# Substitutions in a minibinder against a YgjP-like protein

The target was a YgjP-like metallopeptidase domain-containing protein.

Target sequence: MISPESFKQLVGEWAKICNVEIKEIHLRKMKNKWASCSSRGRLTFDPAILQQSKDERKKIIVHELLHLKYPNHGKMFRALLNAYTADKEID

Starting minibinder sequence: PEKDEYGLTKEERELVDQEARGEFASPVDYIKDIILNIKRTAEVIEETSEKIKKEKDKKYKKRLKKLLIKLIEQLIKFIEELIKSLKKYIKELQ

The two are predicted to dock like this:
């Protein structure tokens, strides 16, 4: 389990790696999903993410960051998700 | 040409929408989609390469180099797909 502060720092670090600008990070209970994003750079995550494994948190974070640049789960989205999440050193 | 919030022209956005539906209007549109993926991957490679040049932290720089290699490997995969698709299209025209 990590703190909300450490989680927000981790999201910021991944945003730098992904070359994505974020404006706001919120932790808020969500129905039937882990996260959401707006085209204006607001990211919202379910607080249960703080209890997930490092690998699962990384995948969820990168997944939402990529939605700021790629509108769907097409080939480009999936290729980048795999490339970014293959690096275990950032967990 | 005017681009949307994802950096895509109207034409490019249509290709992305066709991919998401799993149904391309023509073999030419499929080829154009692969070319778009190549272009966008190359843009990410350029961004990453520029970040590496400016980065002074050796640990972070090493991580960016590992990422760059993964991106280049992905670009190669798209290029291989393009070559395969072009050869298939030529065969269909014969």

All structures and binding outcomes described here were computed predictions, and none was measured in an experiment.

## Step 1: R13I+E19L

In the binder's first helix, Arg13 lay against target Pro71, while Glu19 touched target Lys75 and hydrogen-bonded to its backbone. Making both hydrophobic caused a large predicted loss, and the pair was dropped. No reliable bound arrangement emerged. Leucine's side chain cannot make that hydrogen bond, but either substitution could have been responsible.

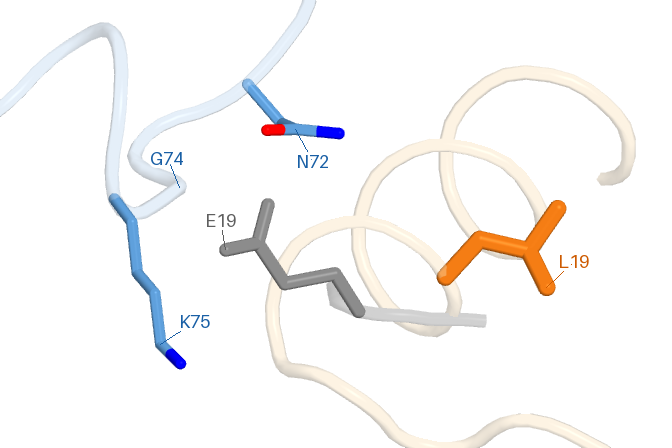
E19L overlaid on the parent's pose near target Asn72, Gly74 and Lys75, with the old side chain gray, the new one orange and target residues blue. Here and below, any dashes link polar atoms that lie close in one sampled model; the description keeps to bonds found in a majority of the models.

## Step 2: Y6F

The binder's loop residue Tyr6 rested on target Leu68, Lys69, Tyr70 and Pro71. With phenylalanine, predicted affinity was essentially unchanged, and tyrosine stayed. The new ring met the same residues, suggesting that the hydroxyl contributed little.

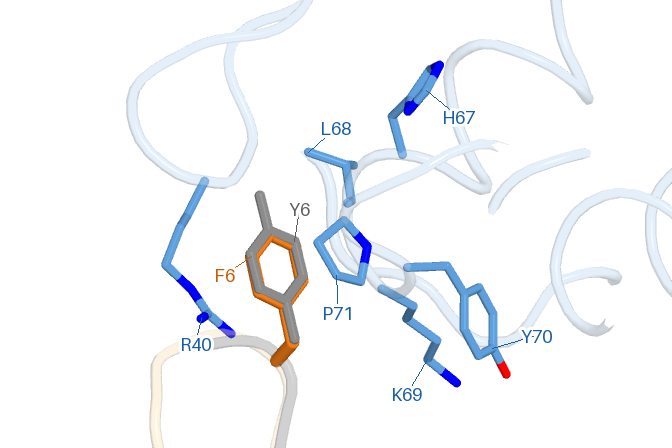
Y6F beside target Leu68, Lys69, Tyr70 and Pro71.

## Step 3: R40M+V44A

On the binder's second helix, Arg40 contacted target Tyr70 and Met76, and Val44 met target Leu80. Predicted affinity was far lower with methionine and alanine, so neither was kept. The complex could not be modelled with confidence. Removing a charge, shrinking a hydrophobic contact, or both may have undermined it.

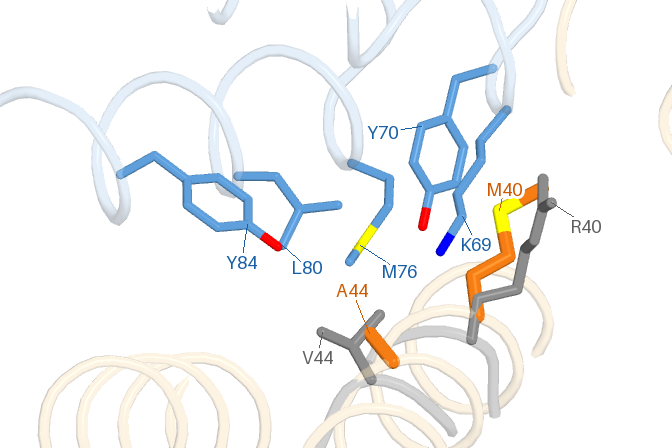
R40M+V44A with target Tyr70, Met76 and Leu80.

## Step 4: R63F

Arg63, on the binder's third helix, leaned on target Ile90. Phenylalanine brought a predicted gain and entered the parent sequence. Its ring settled against target Trp14 and Ile17, and binder Val16 picked up a contact with target Pro71. The nonpolar patch around the ring probably suited an aromatic group better than a charged one.

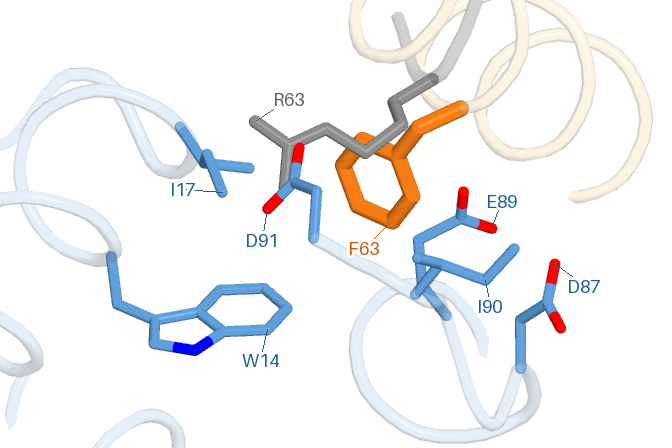
R63F among target Trp14, Ile17 and Ile90.

## Step 5: Y60K+L71Y

In the same helix, binder Tyr60 covered target Ile17, while Leu71 only grazed target Leu80 and Ala83. This pair gave a predicted loss and was discarded. Tyr71 packed against target Leu80, Ala83 and Tyr84 and hydrogen-bonded to the last, but Lys60 found no lasting partner. Binder Val16 and Lys70 also lost touch with target Pro71 and Ala86, respectively. Those losses may have outweighed the new packing.

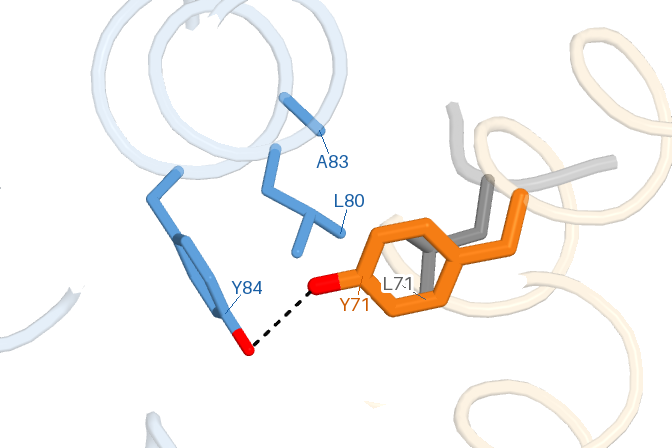
L71Y facing target Leu80, Ala83 and Tyr84.

## Step 6: E81D

Glu81 on the binder's third helix had formed a salt bridge with target Lys75 in the starting design, but hardly reached it in the current parent. Shortening it to aspartate made no appreciable difference to predicted affinity and was not adopted. The contact remained marginal, which probably explains the indifference.

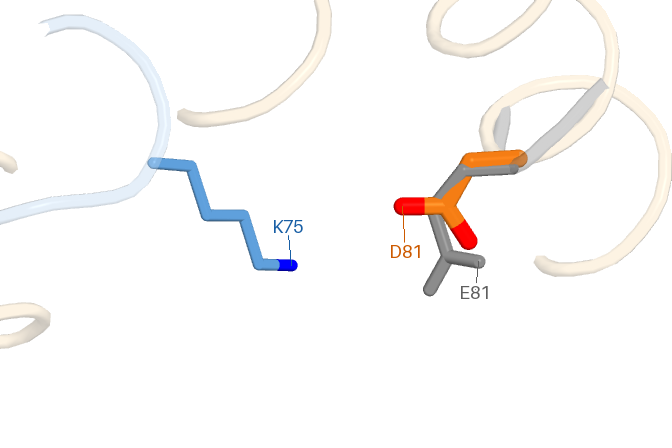
E81D near target Lys75.

## Step 7: K70D

Lys70, also on the binder's third helix, lay across target Ala83 and Ala86. Reversing its charge left predicted affinity about level, so lysine remained. Asp70 kept the Ala83 contact and formed a salt bridge with target Lys88. Among other shifts, binder Lys66 lost a salt bridge to target Asp87, so the changes may have cancelled out.

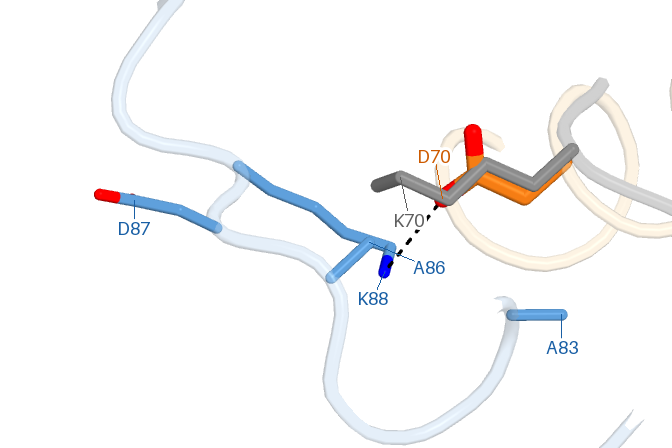
K70D with target Ala83, Ala86, Asp87 and Lys88.

## Step 8: Q74E

One turn along, binder Gln74 sat against target Ala79. Predicted affinity was higher with glutamate, which was carried forward. Glu74 held that contact and added a hydrogen bond to target Asn82, plausibly because a carboxylate is a strong acceptor. Elsewhere, binder Glu19 gained a salt bridge to target Lys75 while Glu47 lost one to target Lys69, so the cause may not have been purely local.

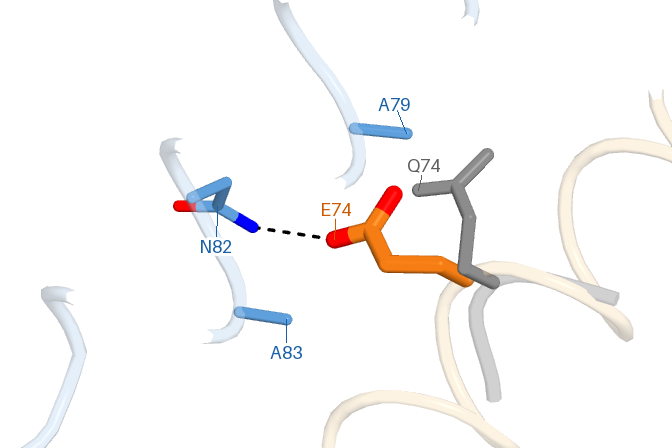
Q74E beside target Ala79, Asn82 and Ala83.

## Step 9: K51A+F63V

Lys51 on the binder's second helix hydrogen-bonded to target Asn19 and the backbone of Lys16 and Ile17. Binder Phe63 touched target Trp14, Ile17 and Ile90. Trimming both led to a predicted loss, and the parent sequence stood. Ala51 made no persistent contact, and Val63 reached only Ile90. The missing hydrogen bonds and the reduced packing were both plausible causes.

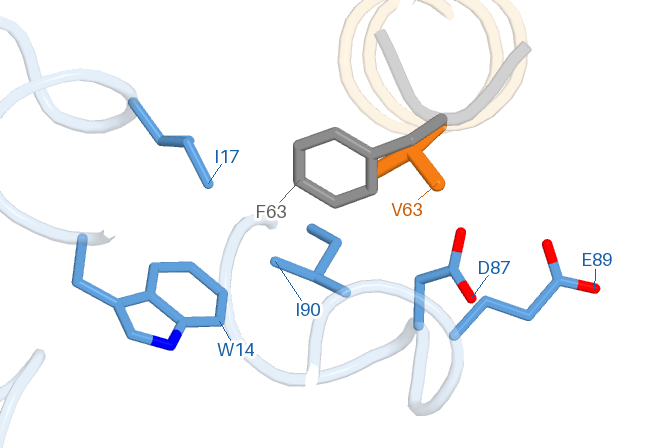
F63V among target Trp14, Ile17 and Ile90.

## Step 10: L67E+K70E

On the binder's third helix, Leu67 nestled against target Ala83 and Tyr84, and Lys70 against target Ala83 and Ala86. Two glutamates here produced a large predicted loss and were rejected. There was no dependable pose to inspect. Since position 70 had tolerated aspartate, the likelier cause was a charge in leucine's nonpolar site.

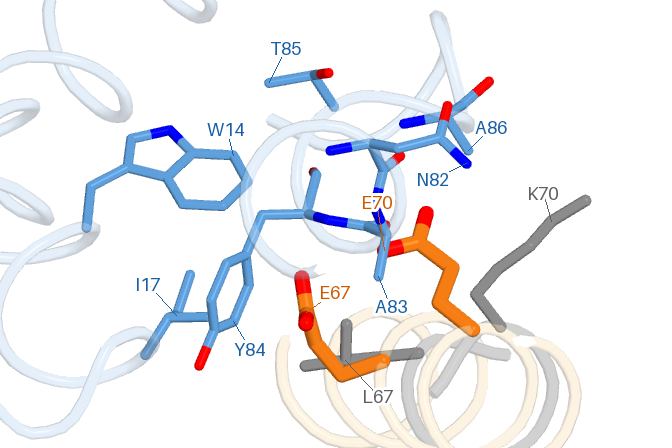
L67E+K70E overlaid on the parent's pose near target Ala83, Tyr84 and Ala86.

## Step 11: L67V

This step changed binder Leu67 alone, at its contact with target Ala83 and Tyr84. Valine gave neither a clear predicted gain nor a loss, and leucine was retained. Val67 touched only Tyr84, suggesting that a smaller hydrophobic side chain sufficed.

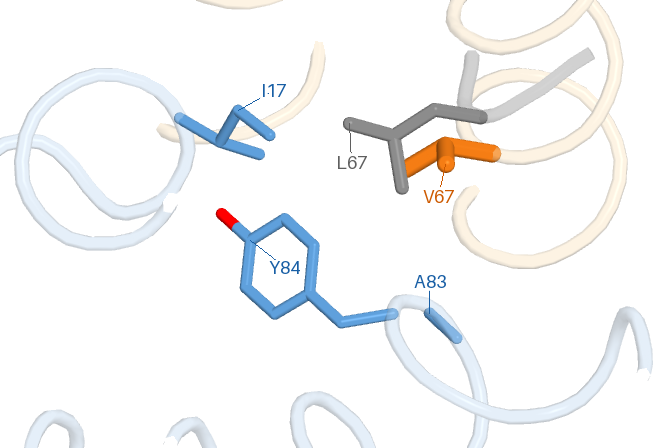
L67V next to target Ile17, Ala83 and Tyr84.

## Step 12: N37W+F63W

Asn37 on the binder's second helix skimmed target Lys75 and Met76, while Phe63 met target Trp14, Ile17 and Ile90. Tryptophan at both positions lowered predicted affinity, and neither was kept. Trp37 packed against target Tyr70, Lys75 and Met76, and Trp63 added target Asp87 to its contacts. However, binder Glu19 lost its salt bridge to Lys75, and binder Arg40 its contact with Tyr70. The added bulk may have displaced useful interactions.

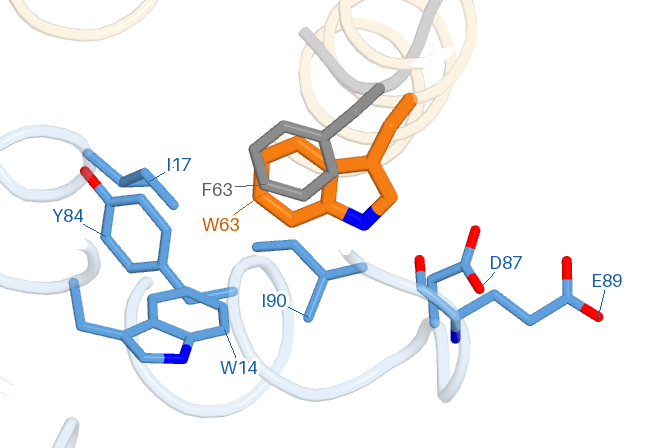
F63W with target Trp14, Ile17, Asp87 and Ile90.

## Step 13: V44W

Binder Val44 made a compact contact with target Leu80. The predicted loss with tryptophan was large, so valine stayed. The variant could not be placed reliably on the target, perhaps because the indole ring was too big for the space between the helices.

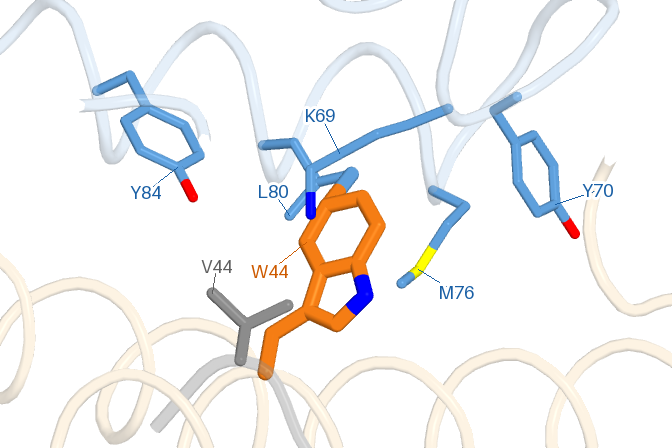
V44W near target Tyr70, Met76, Leu80 and Tyr84.

## Step 14: E55S+L67E

The binder's loop residue Glu55 had no stable target contact, whereas Leu67 adjoined target Ala83 and Tyr84. Predicted affinity fell sharply, and the pair was set aside. Again no convincing complex emerged. L67E was never tested alone, but its presence in two large predicted losses suggested that this site disfavored a carboxylate.

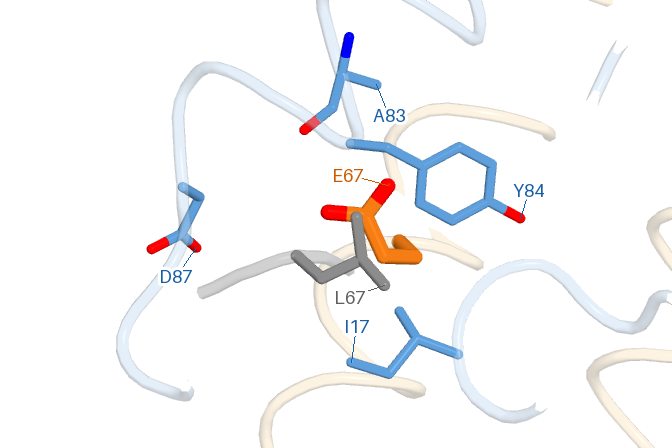
L67E beside target Ile17, Ala83, Tyr84 and Asp87.

## Step 15: F78K

Phe78 on the binder's third helix spanned target Lys75, Met76 and Ala79. Lysine resulted in a predicted loss and was not retained. It merely brushed Met76 and Ala79, and the salt bridge from binder Glu19 to Lys75 disappeared. Losing the ring's broad surface probably mattered, as might placing a positive charge near a target lysine.

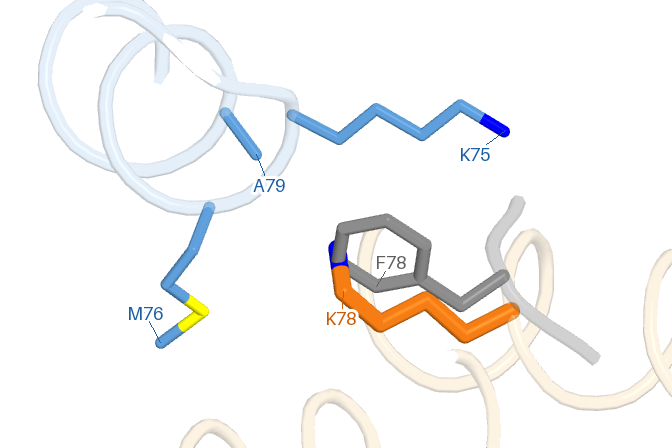
F78K facing target Lys75, Met76 and Ala79.

## Step 16: D17N+K66R

Asp17 on the binder's first helix made no consistent target contact, and Lys66 on the third just reached target Asp87. Together the substitutions yielded a predicted gain, and both joined the parent sequence. Arg66 formed a salt bridge with Asp87, while Asn17 remained unengaged. Arginine's long reach offers a plausible explanation, although this step did not separate the two effects.

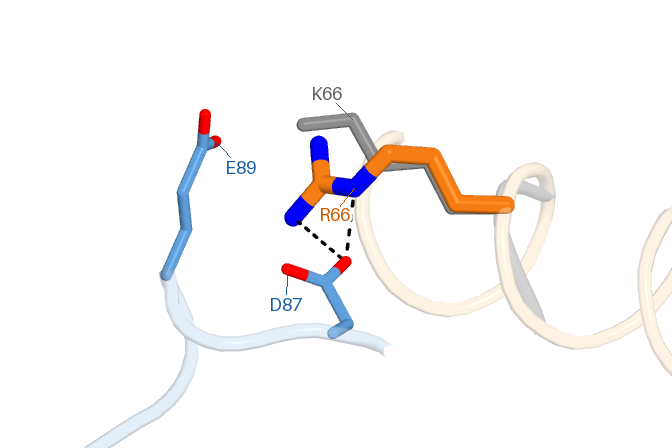
K66R near target Asp87 and Glu89.

## Step 17: E19F+F24W

Binder Glu19 touched target Gly74 and Lys75, engaging the latter through both a backbone hydrogen bond and a salt bridge. Phe24, in a binder loop, had no regular target partner. Predicted affinity was lower for this pair, leaving the parent sequence unchanged. Neither new ring held a target contact, and binder Tyr6 lost target Tyr70. The missing glutamate interactions seemed the likeliest reason, though F24W may have contributed.

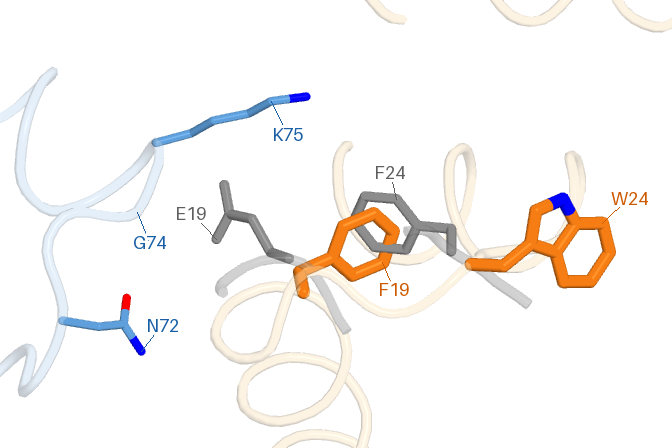
E19F+F24W with target Asn72, Gly74 and Lys75.

## Step 18: V16S+T41M

Val16 on the binder's first helix lightly touched target Pro71 and Asn72, and Thr41 on the second scarcely met target Met76. The result was a predicted gain, and both substitutions were kept. Ser16 hydrogen-bonded with Asn72, including through backbone, and Met41 lay against target Met76 and Leu80, although binder Tyr6 lost target Tyr70. Each new side chain appeared to match the polarity of its surroundings, so either or both may have helped.

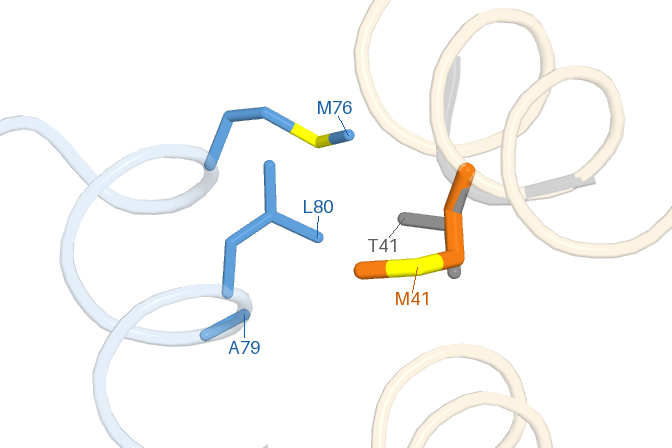
T41M beside target Met76, Ala79 and Leu80.

## The resulting design

The best design combined V16S+D17N+T41M+R63F+K66R+Q74E. Its predicted affinity was far higher than that of the starting design, and its interface was modelled with confidence.

Final sequence: PEKDEYGLTKEERELSNQEARGEFASPVDYIKDIILNIKRMAEVIEETSEKIKKEKDKKYKKFLKRLLIKLIEELIKFIEELIKSLKKYIKELQ

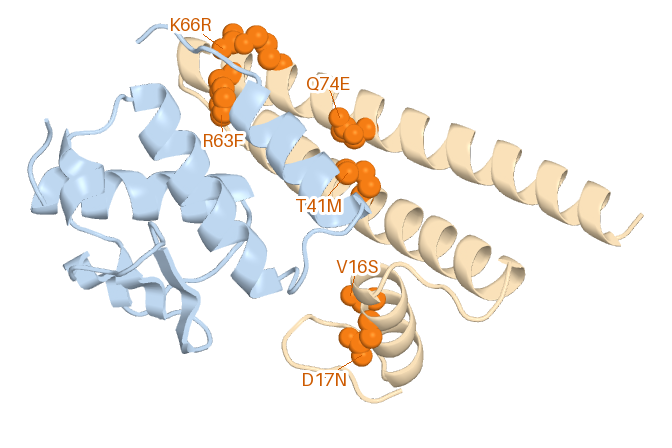
The whole final complex, with the target pale blue, the binder pale orange and side chains that differ from the start as orange spheres.

## What this target wants from a binder

The predictions favored well-fitted hydrophobic side chains along the target helix bearing Met76, Ala79, Leu80, Ala83 and Tyr84. On the binder, that meant a compact valine at 44, leucine or valine at 67, and phenylalanine at 78, with Met41 arriving in a favorable pair. Phenylalanine at binder position 63 suited the patch around target Ile17, and either tyrosine or phenylalanine served at 6.

Around this core, the favored designs had specific polar partners: binder Glu19 for target Lys75, Lys51 for target Asn19 and the nearby backbone, Glu74 for target Asn82, Arg66 for target Asp87, and Ser16 for target Asn72. Of these, only Glu74 was tested by a single substitution.

The predictions argued against tryptophan at binder position 44 and lysine at 78 and, from paired substitutions, against glutamate at 67 and hydrophobic replacements for Glu19. Variants with larger aromatic residues at 37, 63 or 71 gained contacts but lost others and had lower predicted affinity, so extra contact alone was a poor guide.